# Mutating a minibinder against the copper chaperone PCu(A)C

The target was the copper chaperone PCu(A)C from Oxalobacteraceae, possibly just one domain of it.

Target sequence: MSLRSVSLFFCALAISVSAHAHEYTVGALHIGHPHARATVPGQPSGGAFLSIENTGKDADKLISVSTPAAKSAEIHTMSMDGNVMKMREVGEIALAPAATVDMKPGNGYHIMLIGLTQPLKAGDKFPLTLTFQKAGKIEVSVSVTDMSGKSPEAMHQH

Starting binder: MKFEFDDKANLLYLRWSKDPEKYKREALRLYRKAEREGSELKIRRADILYMAVENAEDYVKQQQ

Predicted complex (target, then binder):
Amino acid sequence: MSLRSVSLFFCALAISVSAHAHEYTVGALHIGHPHARATVPGQPSGGAFLSIENTGKDADKLISVSTPAAKSAEIHTMSMDGNVMKMREVGEIALAPAATVDMKPGNGYHIMLIGLTQPLKAGDKFPLTLTFQKAGKIEVSVSVTDMSGKSPEAMHQH
Amino acid sequence: MKFEFDDKANLLYLRWSKDPEKYKREALRLYRKAEREGSELKIRRADILYMAVENAEDYVKQQQ
């Protein structure tokens, strides 16, 4: 008797893994890739970064951030001009229609975590609450990564 | 290390040079000193300074 083996159902299981975990939506705002730099022993503060895209027709603002991972969280802006760096706390981030804010260590915005309750270790996750003026509140899971100064080129060379 | 806080503008100026690890050590020293003094303002300043050095270091490495 002939039989027909079904060995293809293993291929169907491969689709259950989402490649873009850590993307969040609140109203018309898309929040992407919330991540933080791992810390060294004794480091009192941390840096967190994410993107915010306003896909709506109305302007909004990020007006506060908070987390149990630190005593306080603040929105900061940074600019680098030659060898002079300026860094300032700001009260908000304006989110014009169709605008994208992409936080990174260089020029632009970042979230400062002041008074860390414990070190941030690569692979850890912690909650961060974003409060928008119009869209309201959303909690995101921040992934801690090892960003300690290695270039992408150096990481590929073994 | 050359840095200046303008508290009215809530602004840190940092002149970047030579040795980021030296700047990080100085920021931690200032943090611990501020903790011993119980000065929340000085603690905040030292926290901001450490972050600024870390961000500047990462920015400079990206420009290589």

All structures and binding effects described here were predicted by computer and are not experimental results.

1. With D47->Q, the binder was predicted to grip the target better. In the binder's second helix, D47 had rested against the target's P44 and S45 and hydrogen-bonded to S45 through its backbone. Glutamine kept that bond and added one to the backbone of P44, so a longer, neutral polar side chain may suit this target loop. This variant became the incumbent.

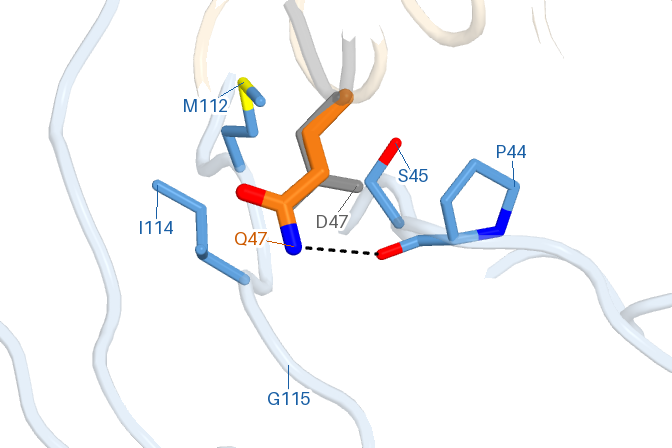
D47->Q near target P44 and S45, with the old side chain in gray, the new one in orange and target residues in blue. The close-ups each come from a single predicted structure, whose polar contacts are dashed; the discussion ignores those that don't recur across predictions.

2. Were the binder to take on Q47->V, the predicted result would be a loss of binding. Valine touched the target's P44, S45, M112 and I114, but both of glutamine's hydrogen bonds disappeared. Extra nonpolar contact apparently did not make up for them, and Q47 stayed.

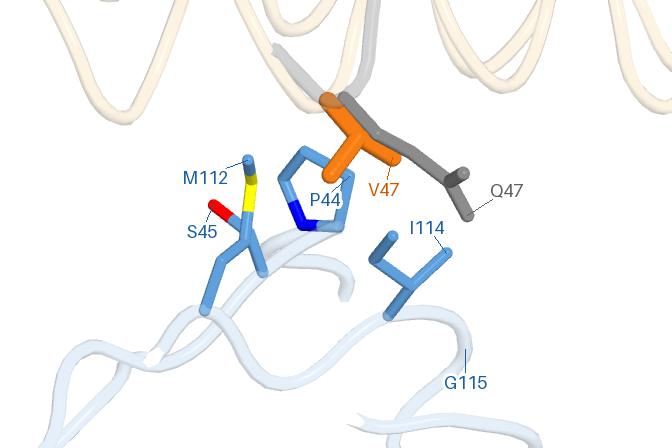
Q47->V beside target P44, S45, M112 and I114.

3. When K2->N and L14->I were applied together, computed binding went down. Position 2, in the binder's first strand, had no stable target contact either way. In the second strand, I14 kept leucine's backbone pairing with the target's M85 and also leaned on that residue, while the binder's L11 lost touch with target M87. Neither mutation could be singled out, and both were dropped.

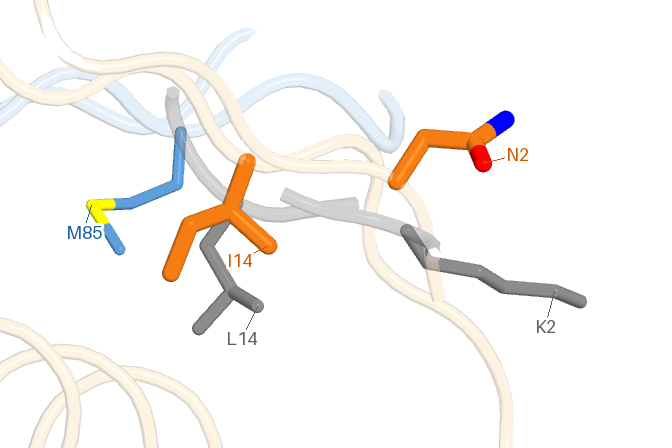
L14->I and K2->N, with target M85.

4. Once N10->S and Q62->L were made, the modelled interaction remained about as strong as the incumbent's. N10 had only brushed the target's M87 to E89, whereas S10 paired backbones with E89. Position 62 grazed target P105 before and after. Elsewhere, the binder's L28 and Q47 lost their packing contact and hydrogen bond, respectively, with target P44, so gains and losses may have cancelled. The pair was not kept.

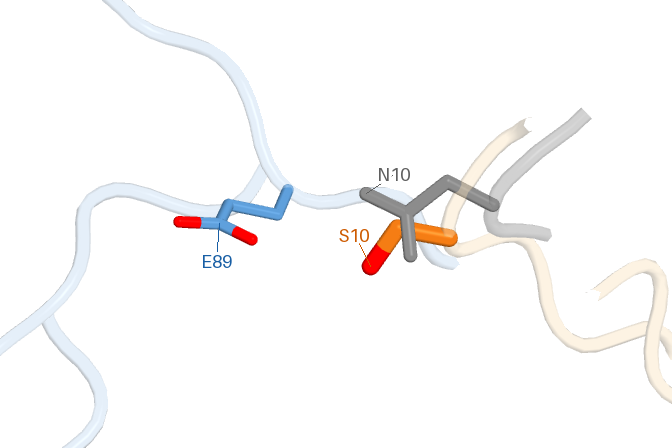
N10->S next to target E89.

5. With L12->K and A27->V, the binder was expected to hold the target more tightly. L12 had paired backbones with the target's M87, but K12 only skimmed M85 and K86. The binder's L11 took over the pairing, and its N10 engaged target R88 and E89. This suggests that the strand shifted its alignment along the target. Position 27, in the first helix, made no lasting target contact, but neither mutation was tested alone, so the credit was shared. Both entered the new incumbent.

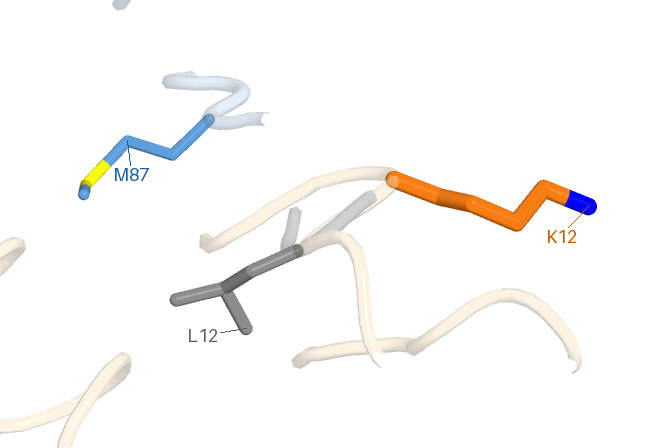
L12->K with target M87.

6. Were A9->G introduced, the prediction was for essentially no change in binding. Neither residue at this position in the binder's second strand held a contact with the target, so the lost methyl group probably mattered little. The incumbent stood.

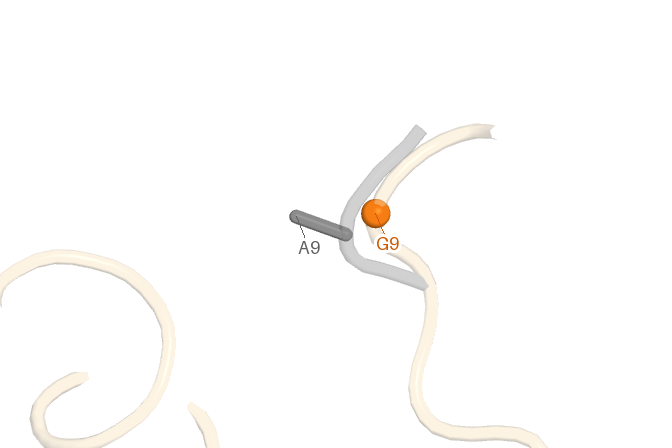
A9->G, with no target residue near enough to be drawn.

7. When W16->K was applied, predicted binding fell. From a binder loop, tryptophan had lain against the target's N83 and M85 and hydrogen-bonded to N83 through its backbone. Lysine retained none of this, and the bonds from binder N10 and L11 to the target vanished too. The broad ring may help hold the neighboring strand in place, and W16 was retained.

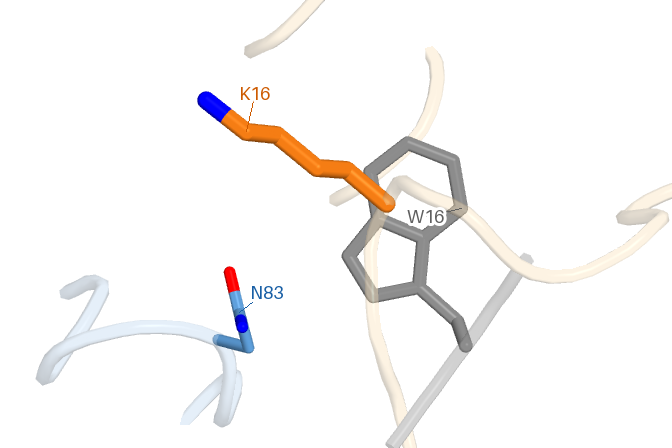
W16->K near target N83, with the old binder laid onto the new pose.

8. Once N10->E and L14->I were made, the computed interaction was weakened. E10 still lay against the target's R88 but lacked asparagine's hydrogen bond to the E89 backbone. I14 reproduced leucine's backbone pairing and packing with target M85. The missing bond was the visible difference, though this variant could not separate the two mutations. Neither was carried forward.

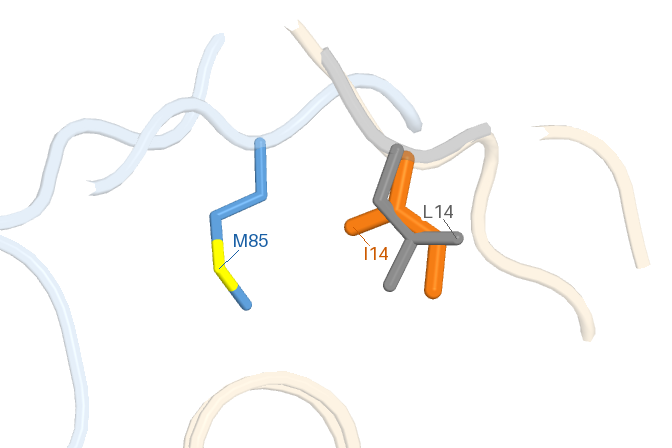
L14->I beside target M85.

9. With Y31->L, the binder's modelled grip was about the same. Leucine, in the first helix, covered the target's P44 as tyrosine had, suggesting that this proline does not require an aromatic partner. Meanwhile, the binder's M51 moved from target M87 and H110 toward S45 and G46. The incumbent kept Y31.

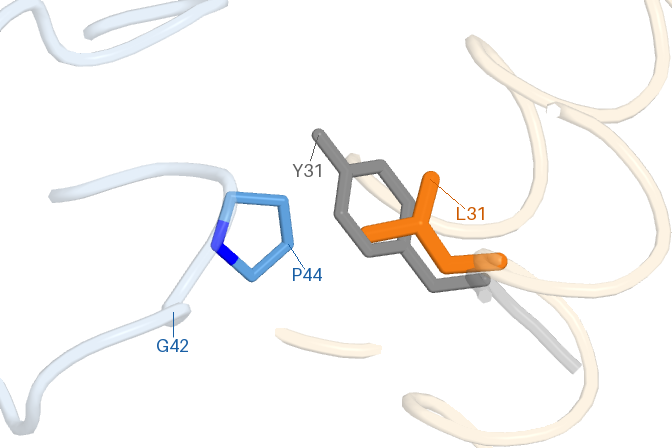
Y31->L near target G42 and P44.

10. Were the binder to take on Y31->V, the result would be a large predicted loss of binding. Valine still touched the target's P44, so the contacts did not explain the drop. Compared with tyrosine and leucine, valine is short and, being branched at its beta carbon, less comfortable in a helix. Either property could have mattered, and it was rejected.

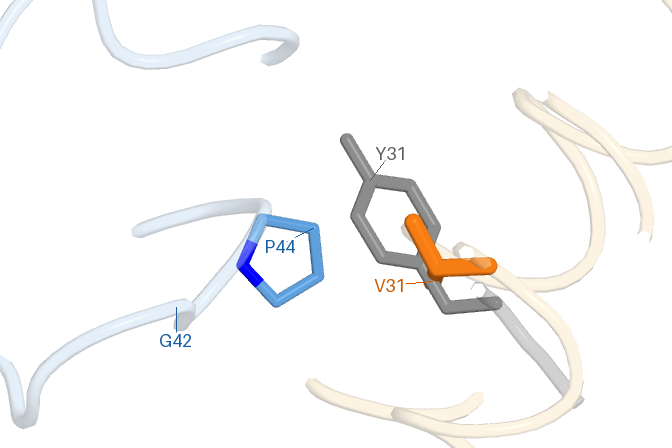
Y31->V near target G42 and P44.

11. When Y59->W was applied, expected binding stayed roughly flat. Late in the binder's second helix, tyrosine had rested on the target's M80, P105 and G106. Tryptophan kept M80 and G106 but gave up P105. Either aromatic ring seemed able to cover this patch, and Y59 remained.

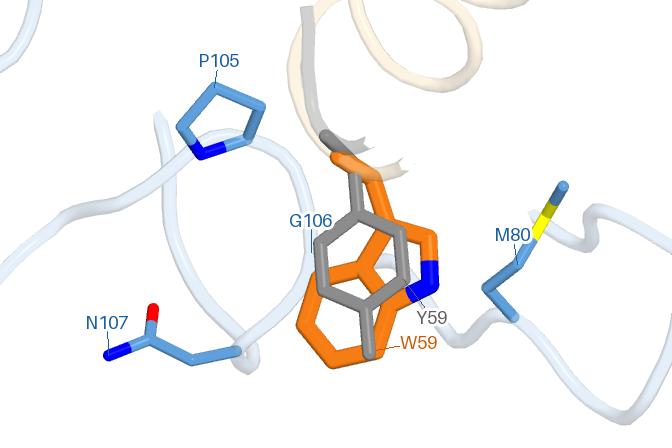
Y59->W among target M80, P105, G106 and N107.

12. Once I48->V was made, the predicted interaction was badly undermined. Isoleucine, in the second helix, had reached both H76 and M112 of the target, while valine, one carbon smaller, reached only M112. The binder's N10 and L11 also lost some of their hold on target E89 and M87. That carbon probably completed a snug fit against the target's strands, and I48 stayed.

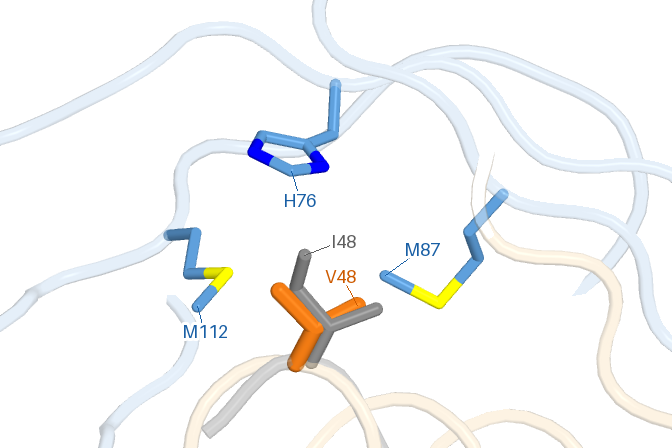
I48->V facing target H76, M87 and M112.

13. With L14->Y, the binder was computed to hold the target less well. Tyrosine preserved the backbone pairing and packing with the target's M85, but further along the strand, binder L11 lost both kinds of contact with target M87. The bulkier ring may have disturbed how the strand lay, and the variant was discarded.

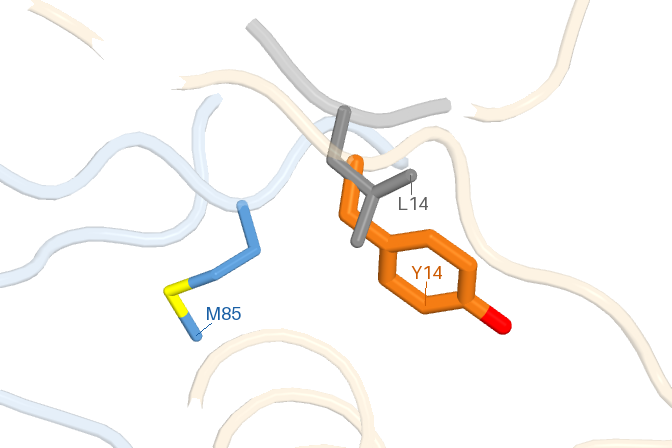
L14->Y beside target M85.

14. Were L14->M introduced, the modelled result would be weaker binding. Methionine kept the backbone pairing with the target's M85 but packed against V84 instead, and binder N10 and L11 lost their hydrogen bonds to the target. With branched, aromatic and flexible replacements all appearing in poorer variants, leucine's particular shape seemed to matter. L14 stayed.

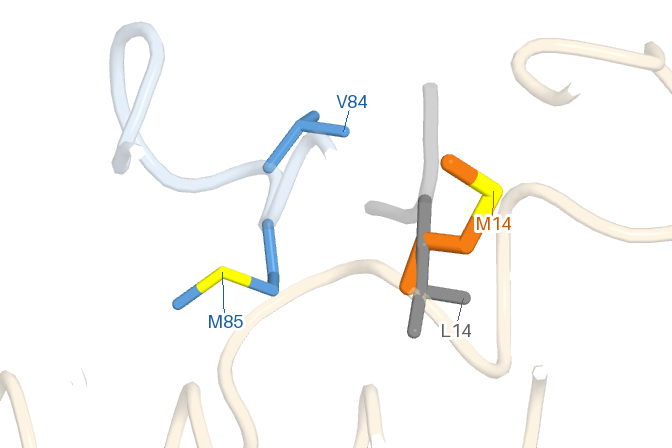
L14->M next to target V84 and M85.

15. When L11->I was applied, predicted binding held about level. Isoleucine maintained the backbone pairing with the target's M87 but no longer packed against it, a contact that the binder's A52 picked up. The pairing may matter more here than the exact side chain. The incumbent was unchanged.

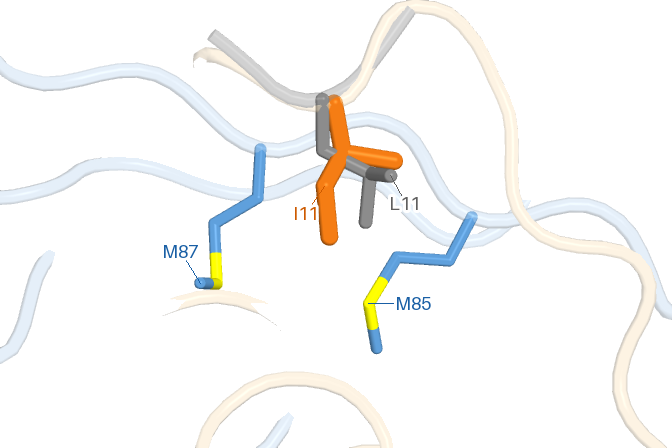
L11->I near target M85 and M87.

16. Once A46->R and Q47->R were made, the computed interaction was severely weakened. A46 had just grazed the target's P44, and R46 made no stable contact. R47 kept the contacts with target P44 and S45 and extended to I114 and G115, while binder N10 and L11 lost their hydrogen bonds to the target. Two large positive side chains near the binder's own R44 may have unsettled the fit, though neither could be blamed alone. Both were dropped.

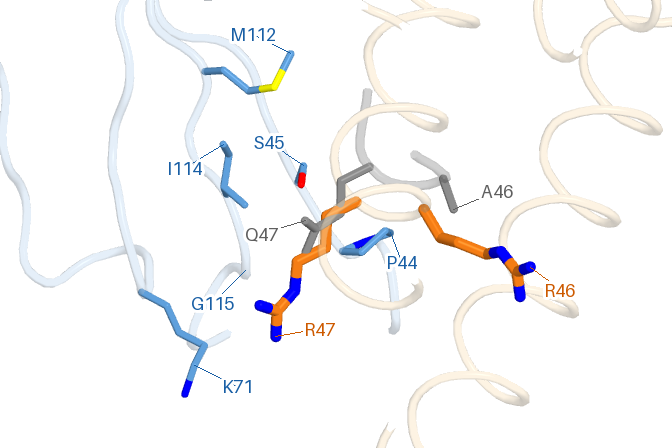
A46->R and Q47->R, with target P44, S45, K71, M112, I114 and G115.

17. With A9->G and N10->E, the binder was predicted to grip about as well as the incumbent. Position 9 again stayed clear of the target, and this time E10 kept both the contact with target R88 and the bond to the E89 backbone. Glutamate thus looked tolerable, hinting that L14->I was the costlier mutation in variant 8. The incumbent remained.

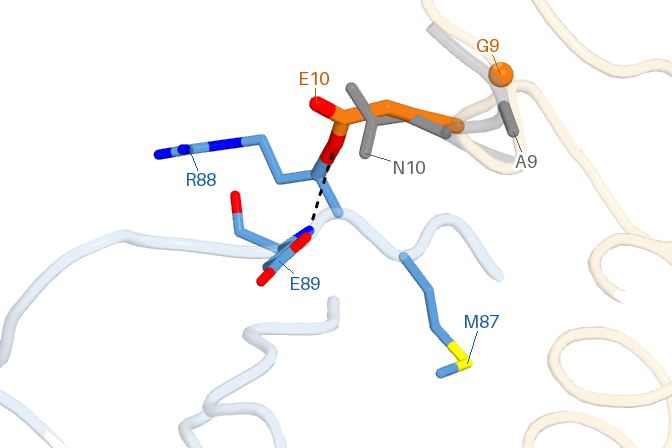
A9->G and N10->E, with target M87, R88 and E89.

The best design was variant 5, carrying D47->Q, L12->K and A27->V. It was predicted to bind far better than the starting binder, and its interface was modelled with confidence.

Final binder: MKFEFDDKANLKYLRWSKDPEKYKREVLRLYRKAEREGSELKIRRAQILYMAVENAEDYVKQQQ

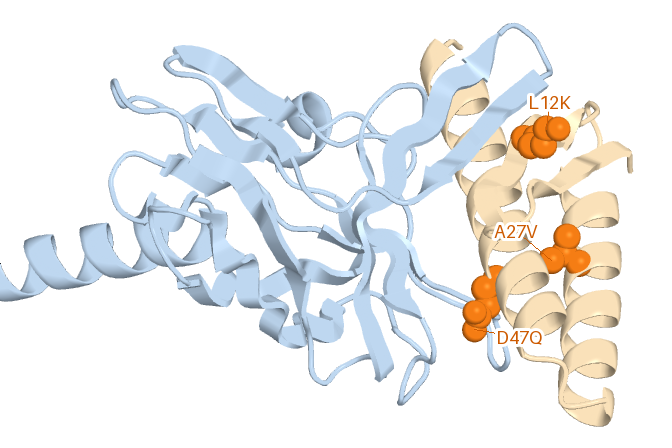
The whole final complex, with the target in pale blue, the binder in pale orange and side chains that differ from the start as orange spheres.

For this target, the predictions favor a binder strand running along target N83 to E89, with backbone pairing from binder positions 11, 14 and 16. They favor leucine at 14 and tryptophan over lysine at 16, while 11 accepts leucine or isoleucine and 9 and 10 allow some variety. Lysine at 12 and valine at 27 are supported only as a pair.

On the binder's helices, the predictions favor isoleucine at 48 against target H76 and M112, glutamine at 47 beside target P44 and S45, tyrosine or leucine at 31 over P44, and an aromatic ring at 59 near target M80. The final model also set binder M51 against target M87, H110 and M112, with salt bridges from binder R44 to target E74 and E89 and from binder E54 and D58 to target R37, though these positions were never mutated. The changes to avoid, by these predictions, are valine at 31, 47 or 48, paired arginines at 46 and 47, and the replacements tried at 14 and 16.